The target is serine acetyltransferase from Gemmatimonas, an enzyme of cysteine biosynthesis; the sequence shown may cover just one domain. The site is a strand near its C-terminus and the loop leading into it.

Target sequence: MSIVCRCSSGRDSVIHSLPHAITSDVSVSAPAALSNWRDFLVSLREERTRCDAPRPLRAMAEEFALRALALLFPQFAHPSRLGADGVDDEASHLEALLRAAITPLMPDAESVVAEILDRLPAVHAMLMEDARTITAGDPAAGSIEEVIISYPGFLATAVHRLSHELYLRDVPLFPRVLSEWAHRETGIDIHPGARIGAAFAIDHGTGVVIGETSEIGDRVRIYQGVTLGALAVSKKLQNRKRHPTIGNDVVIYANATILGGTTHVGDHSVIGGNVWLTSSVPERSVVQFTSRVEPRPAPDADGNDDGNDDGIEFHI

Starting design, a 64-residue minibinder: MELIVRVEADKERAEETIRRARELNAKSDEPNRITLVPVYEDEDGKEHEETVVISDEAHAALFN

Backbone model:
Amino acid sequence: MSIVCRCSSGRDSVIHSLPHAITSDVSVSAPAALSNWRDFLVSLREERTRCDAPRPLRAMAEEFALRALALLFPQFAHPSRLGADGVDDEASHLEALLRAAITPLMPDAESVVAEILDRLPAVHAMLMEDARTITAGDPAAGSIEEVIISYPGFLATAVHRLSHELYLRDVPLFPRVLSEWAHRETGIDIHPGARIGAAFAIDHGTGVVIGETSEIGDRVRIYQGVTLGALAVSKKLQNRKRHPTIGNDVVIYANATILGGTTHVGDHSVIGGNVWLTSSVPERSVVQFTSRVEPRPAPDADGNDDGNDDGIEFHI
Amino acid sequence: MELIVRVEADKERAEETIRRARELNAKSDEPNRITLVPVYEDEDGKEHEETVVISDEAHAALFN
Repeated sequence: MSIVCRCSSGRDSVIHSLPHAITSDVSVSAPAALSNWRDFLVSLREERTRCDAPRPLRAMAEEFALRALALLFPQFAHPSRLGADGVDDEASHLEALLRAAITPLMPDAESVVAEILDRLPAVHAMLMEDARTITAGDPAAGSIEEVIISYPGFLATAVHRLSHELYLRDVPLFPRVLSEWAHRETGIDIHPGARIGAAFAIDHGTGVVIGETSEIGDRVRIYQGVTLGALAVSKKLQNRKRHPTIGNDVVIYANATILGGTTHVGDHSVIGGNVWLTSSVPERSVVQFTSRVEPRPAPDADGNDDGNDDGIEFHI
Repeated sequence: MELIVRVEADKERAEETIRRARELNAKSDEPNRITLVPVYEDEDGKEHEETVVISDEAHAALFN
């Protein structure tokens, strides 16, 4: 058995075991690299003593999402827990998990836990409406059950509505850790602060970004790659409306980018694919993008082609 | 990049939108990149539209 050992000689051999029982109480002037490594480990040890009670918040967020979905939708429940008697056990586990996750984060955790649980019936009702809307609008959807089980747009929306409830109650860290789990699972990035109305549908979804101060009305459908972003990203804007407002009955096609806290897309509008919109449009607008392909000017004798995208702004 | 903004409105609003768009665009030094198309349907069901090409600056001022 080969064991990687540290020994007082400083050899890094992975080969062959060296006994760790070295007589290396020997005080030595360690080489700078060994001294740097030891000092680094001391600093890491010190950081761990200042860490609050350790908990795997990322793993807890994943478990919370899966357990909440399993409670709300039998399609997510483990087959051994589908019976009516399993509901009380699942509800008890979900409550205990939520309490464990947020108690270290804030002083009023018990009241927040109770409030979140009291909101779950309304969240469930909204999610059922979301699932029905996704199903009705997609000819490829074979059933509402298929949407609930397998659609990434539904999963991202479900986790968002849960994370938004936590966000509204000022729970630190956990809402964003939860939303980022869904982002990793689906490719859909919805900030917990986003306000999203009823009957929301994300189709395909990969590359969707919905920023923290976004407001979205009822009966909105968006496609993959859509960005609701800010015109300028700065800490000065941290608590200000900086993402757009989308009205009711709006459709936003693939890869459209809509930016700015004063940008409003009026009700019943259609935003075409690849549109770049930084100013408002009134209700009942159809917005389309056309691209223009121009030959680059030939370089003259002076080589005067500098690259000329200085006027192009890139926003998130 | 060219943007086409087609807006359904009533006759009065469509005509006012064109008038304001022309006024605001006349004050702008920026290149015109937005095709604005207010559209209305008259009492006989006939669709009317008018087109004006405006700058980004004029567009933002129009719909603030």

The binder's first strand pairs with target residues Arg284 to Thr290 through backbone hydrogen bonds from positions 2, 4, 6 and 8. Its second helix lies against the target loop from Ser279 to Pro282. All structures and outcomes here come from a prediction model, and none is measured. Each variant is compared with the parent sequence, the best design up to that point.

## Glu2Phe + Phe63Trp

Binder Glu2 makes a backbone hydrogen bond with target Thr290, while Phe63, in the second helix, rests on target Ser280 and Pro282. Under these substitutions, predicted affinity moves upward, and the variant becomes the parent sequence.

Phe2 keeps the backbone bond and adds side-chain packing on Thr290, while Trp63 covers the same residues as before. Binder His59 trades its packing on target Ser279 and its bond to the Ser280 backbone for a hydrogen bond to Ser279. Either larger ring may help by burying more surface.

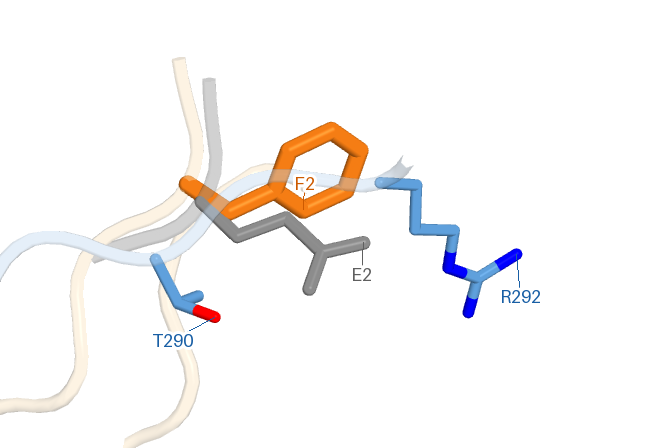
Glu2Phe beside target Thr290 and Arg292, with the old side chain gray, the new one orange and target residues blue. These views use one predicted model apiece and draw its polar contacts as dashes; the text counts only contacts that most of the models share.

## Val7Phe + Val53Glu

Binder Val7, in the first strand, sits against target Pro282; Val53, in the third, has no stable target contact. For predicted binding, the pair is beneficial, and both are carried forward.

Phe7 spans target Pro282 and Ser285, and binder Val5 now reaches target Val281 as well as Val287. Glu53 stays off the interface. The wider packing is a plausible cause, though neither substitution is tested alone.

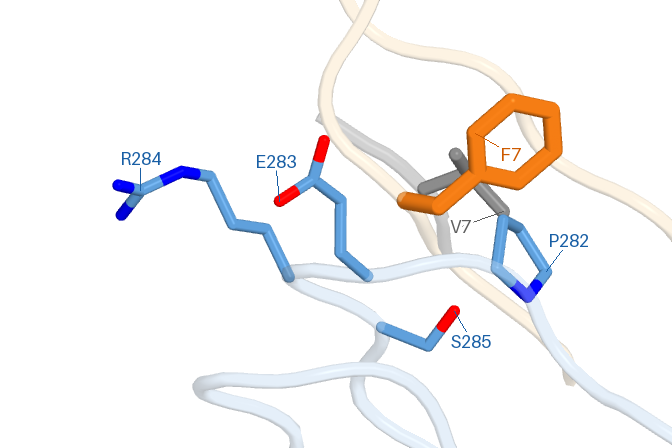
Val7Phe with target residues Pro282 to Ser285.

## Phe7Thr + Thr51Val

Binder Phe7 covers target Pro282 and Ser285, while Thr51, in the third strand, makes no lasting contact. The computed verdict is strongly detrimental.

The model cannot place this variant confidently, so there are no new contacts to interpret. Losing the ring's packing may contribute.

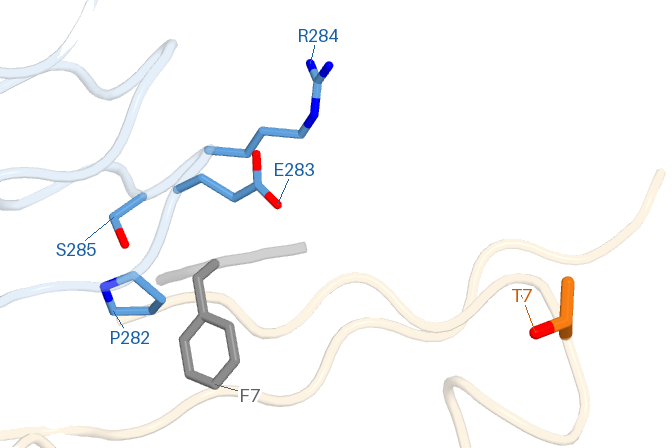
Phe7Thr overlaid on the parent's pose, near target Pro282 to Ser285.

## Phe7Thr + Asp29Gly

The same replacement of the ring on target Pro282 and Ser285 is paired with a change at Asp29, a binder loop residue with no regular contact. The combination appears highly detrimental to predicted binding.

Again no reliable pose emerges. Glycine could loosen the loop, but its effect cannot be separated from that of Thr7.

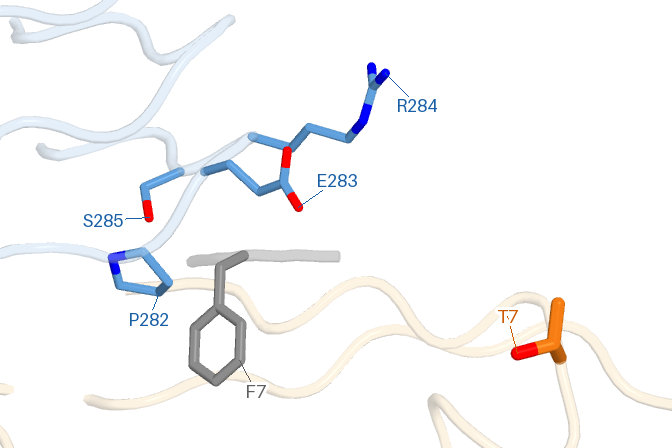
Phe7Thr superimposed on the parent's pose, with target Pro282 to Ser285.

## Phe2Leu + Arg6Leu + Trp63Leu

In the parent, binder Phe2 lies against target Thr290 and Arg292, Arg6 pairs its backbone with target Val286, and Trp63 covers target Ser280 and Pro282. Where all three become leucine, modelled affinity falls steeply.

The strand pairing survives, but Leu2 loses the ring's packing and Leu63 reaches only Ser280. Binder His59 returns to its starting contacts. Reduced coverage at both positions is a likely cost, although Leu6 may share the blame.

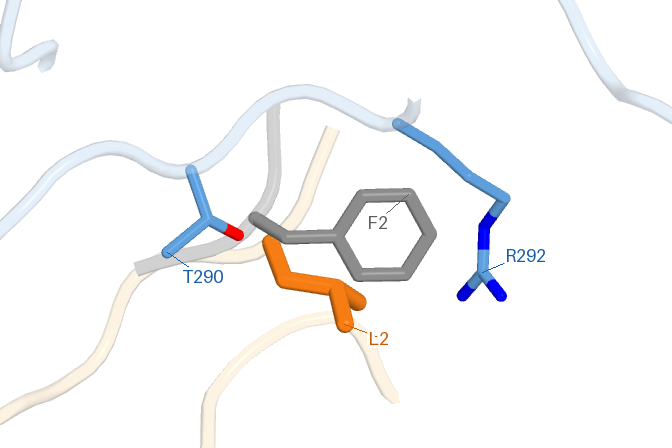
Phe2Leu next to target Thr290 and Arg292.

## Phe7Thr + Asn25Gln

Binder Phe7 again gives up its ring on target Pro282 and Ser285, now alongside a change at Asn25, a first-helix residue outside the interface. According to the structural model, the pair greatly decreases binding.

The variant's placement is uncertain, so contacts offer no explanation.

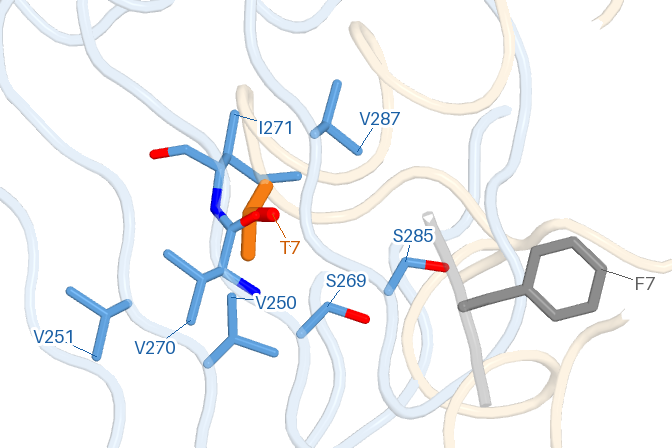
Phe7Thr laid onto the parent's pose, with target residues including Val270, Ile271, Ser285 and Val287.

## Phe7Thr + Pro38Leu

Here the replacement of binder Phe7, which contacts target Pro282 and Ser285, accompanies one at Pro38, in the second strand and without steady contact. Under this pair, predicted affinity moves sharply downward.

There is no dependable pose. The recurring Thr7 suggests that it is poorly tolerated in these backgrounds.

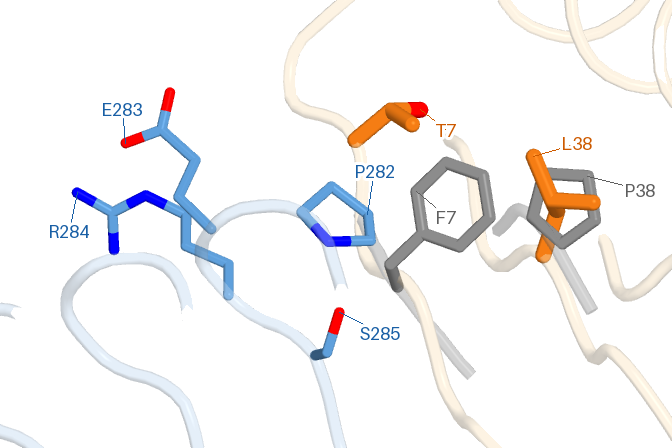
Phe7Thr + Pro38Leu mapped onto the parent's pose, with target Pro282 to Ser285.

## Phe2Ala + Trp63Phe + Asn64Leu

Binder Phe2 contacts target Thr290 and Arg292, Trp63 rests on target Ser280 and Pro282, and the terminal Asn64 grazes target Thr262 and Ser280. For predicted binding, the set is detrimental.

Ala2 retains only backbone hydrogen bonding, and Leu64 holds no stable contact. Phe63 still covers Ser280 and Pro282, while binder His59 reverts to its starting arrangement. The loss is milder than with the three leucines, perhaps because position 63 stays aromatic or Arg6 is retained.

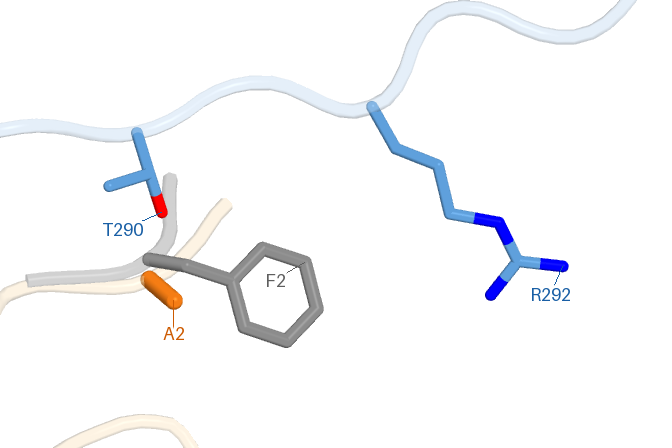
Phe2Ala beside target Thr290 and Arg292.

## Leu3Glu + Val5Ala

In the first strand, binder Leu3 nestles against target Val275, Val287 and Phe289, and Val5 against target Val281 and Val287. The computed verdict is severely detrimental.

Both new side chains only brush the target. Glutamate brings a charge to a nonpolar patch and alanine is probably too short to fill its place, so the hydrophobic center of the interface is likely lost.

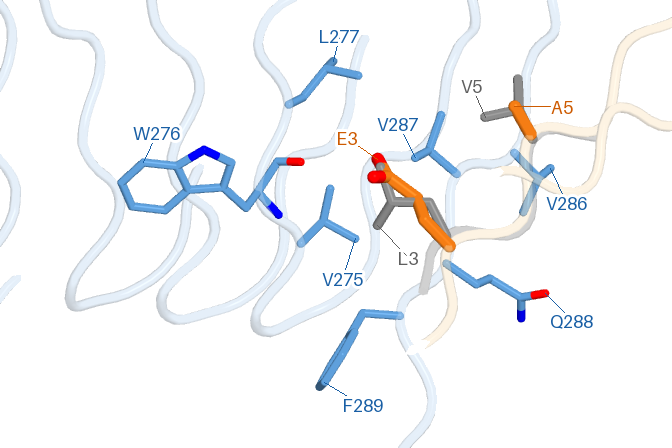
Leu3Glu + Val5Ala facing target Val275 to Leu277 and Val286 to Phe289.

## Leu3Phe + Phe7Ile + Arg13Gln

Binder Leu3 contacts target Val275, Val287 and Phe289, and Phe7 covers target Pro282 and Ser285. Arg13, in the first helix, just reaches Pro282. Together the substitutions appear very detrimental to modelled binding.

Phe3 gains target Trp276 but loses Val287, Ile7 keeps only Pro282, and Gln13 has no lasting contact. Binder Val5 also loses target Val281. A bulky ring at position 3 may disturb the strand's fit, though the other changes could matter as much.

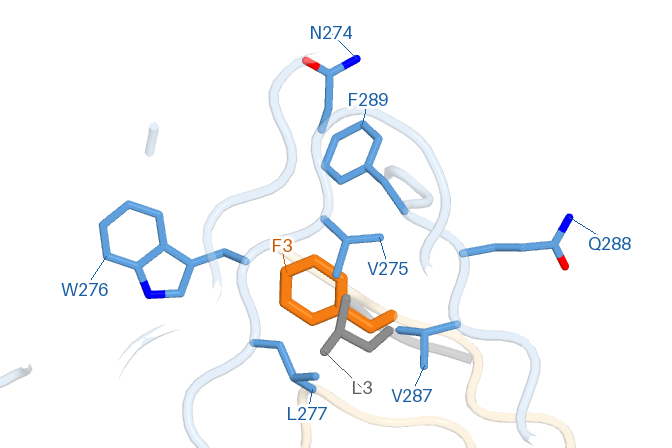
Leu3Phe among target residues including Val275, Trp276, Val287 and Phe289.

## Arg6Tyr + Ala60Arg

Binder Arg6 makes a backbone bond with target Val286, and Ala60, in the second helix, lightly touches target Ser279. Where this pair is introduced, predicted affinity drops a long way.

Tyr6 keeps the bond and adds packing on Val286. Arg60 lies against Ser279 and hydrogen bonds to target Thr278. These added contacts do not explain the decline. Both variants that remove Arg6 fare much worse, but neither isolates it.

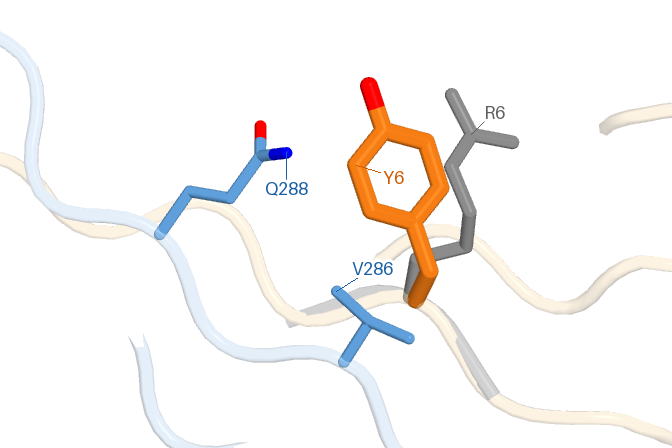
Arg6Tyr beside target Val286 and Gln288.

## Phe7Thr + Ala9Met + Asp29Gly

Binder Phe7 sits on target Pro282 and Ser285, while the loop residues Ala9 and Asp29 have no consistent contact. According to the structural model, the combination increases binding, and it becomes the parent sequence.

Thr7 keeps the packing on Pro282 and forms a hydrogen bond to Ser285. Met9 and Gly29 stay off the interface. Only Ala9Met distinguishes this variant from Phe7Thr + Asp29Gly, so it accounts for the recovery in this background. Its contacts do not show why; it may steady the binder just past the pairing strand.

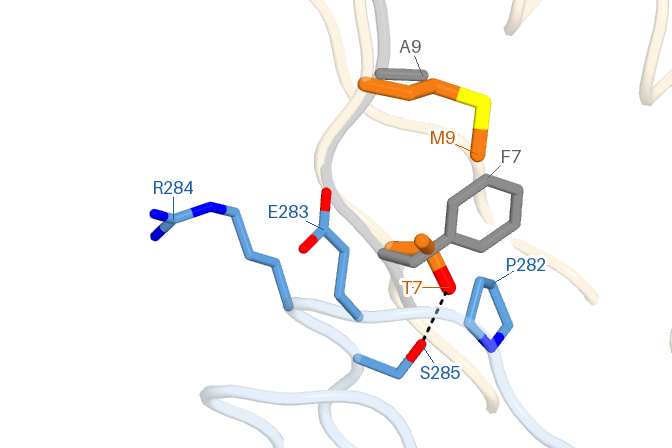
Phe7Thr + Ala9Met near target Pro282 to Ser285.

## Val5Leu + His59Tyr

Binder Val5 fits against target Val281 and Val287, and His59, in the second helix, hydrogen bonds to target Ser279. Under these substitutions, predicted affinity moves downward.

Leu5 keeps Val287 but loses Val281. Tyr59 exchanges the Ser279 bond for packing there and a bond to the target Ser280 backbone. Valine's compact, branched shape may fit better, though either change could be responsible.

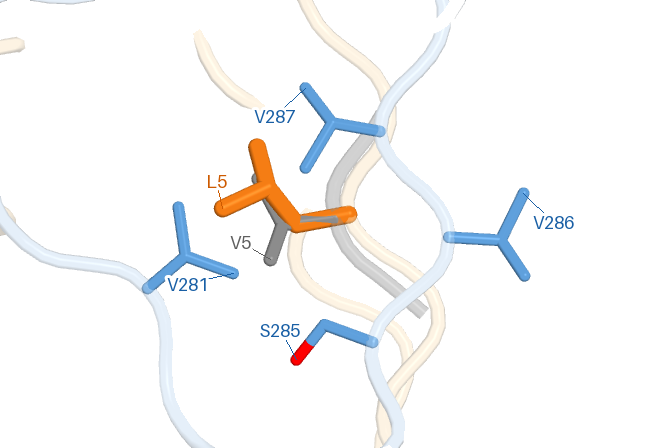
Val5Leu with target Val281 and Ser285 to Val287.

## Glu8Asp + Ala60Ser + Trp63Tyr

Binder Glu8 pairs its backbone with target Arg284 and lies against it. Ala60 skims target Ser279, and Trp63 covers target Ser280 and Pro282. For predicted binding, the set is detrimental.

All three replacements keep the same partners, so the contacts explain little. Binder His59 regains packing on Ser279 and the Ser280 backbone bond, as it does whenever Trp63 is replaced, suggesting that tryptophan influences how the helix sits.

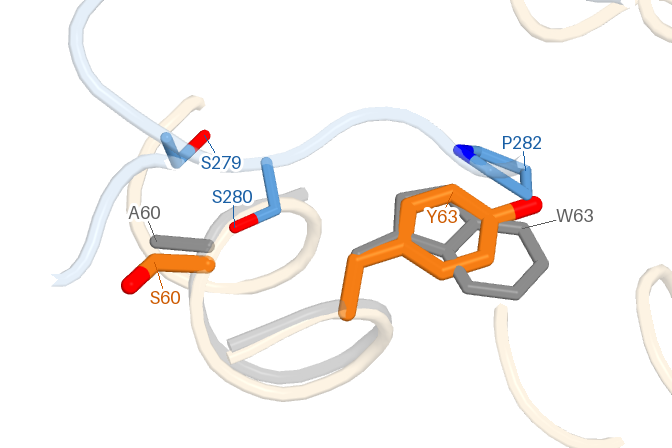
Trp63Tyr + Ala60Ser against target Ser279, Ser280 and Pro282.

## The resulting design

The best design is the variant that introduces Phe7Thr + Ala9Met + Asp29Gly. Relative to the start, it carries Glu2Phe + Val7Thr + Ala9Met + Asp29Gly + Val53Glu + Phe63Trp. Its modelled interface is confident, and its predicted binding is far better.

Final sequence: MFLIVRTEMDKERAEETIRRARELNAKSGEPNRITLVPVYEDEDGKEHEETVEISDEAHAALWN

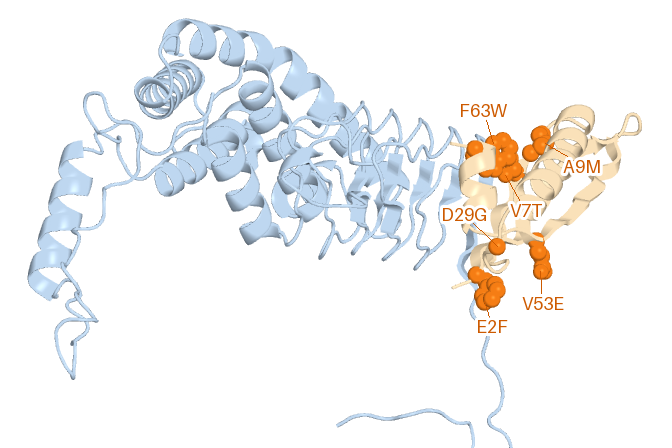
The whole final complex, with the target pale blue, the binder pale orange and side chains that differ from the start as orange spheres.

## What this target wants

The predictions favor a binder strand paired with target Arg284 to Thr290 through the backbones of positions 2, 4, 6 and 8. Along that strand, they favor an aromatic ring at position 2 over target Thr290, and aliphatic Leu3 and Val5 on the patch formed by target Val275, Val281, Val287 and Phe289. Position 7 covers target Pro282 and reaches Ser285, either as phenylalanine or as threonine, the latter succeeding only alongside Met9.

On the helix side, they favor binder Trp63 over target Ser280 and Pro282, with His59 bonded to target Ser279 and a polar Asn64 bonded to Ser280.

They disfavor variants with charge or bulk at position 3, a smaller or larger residue at 5, smaller side chains at 2 and 63, or a replacement for Arg6. These changes all come in combinations, so each individual preference is an inference.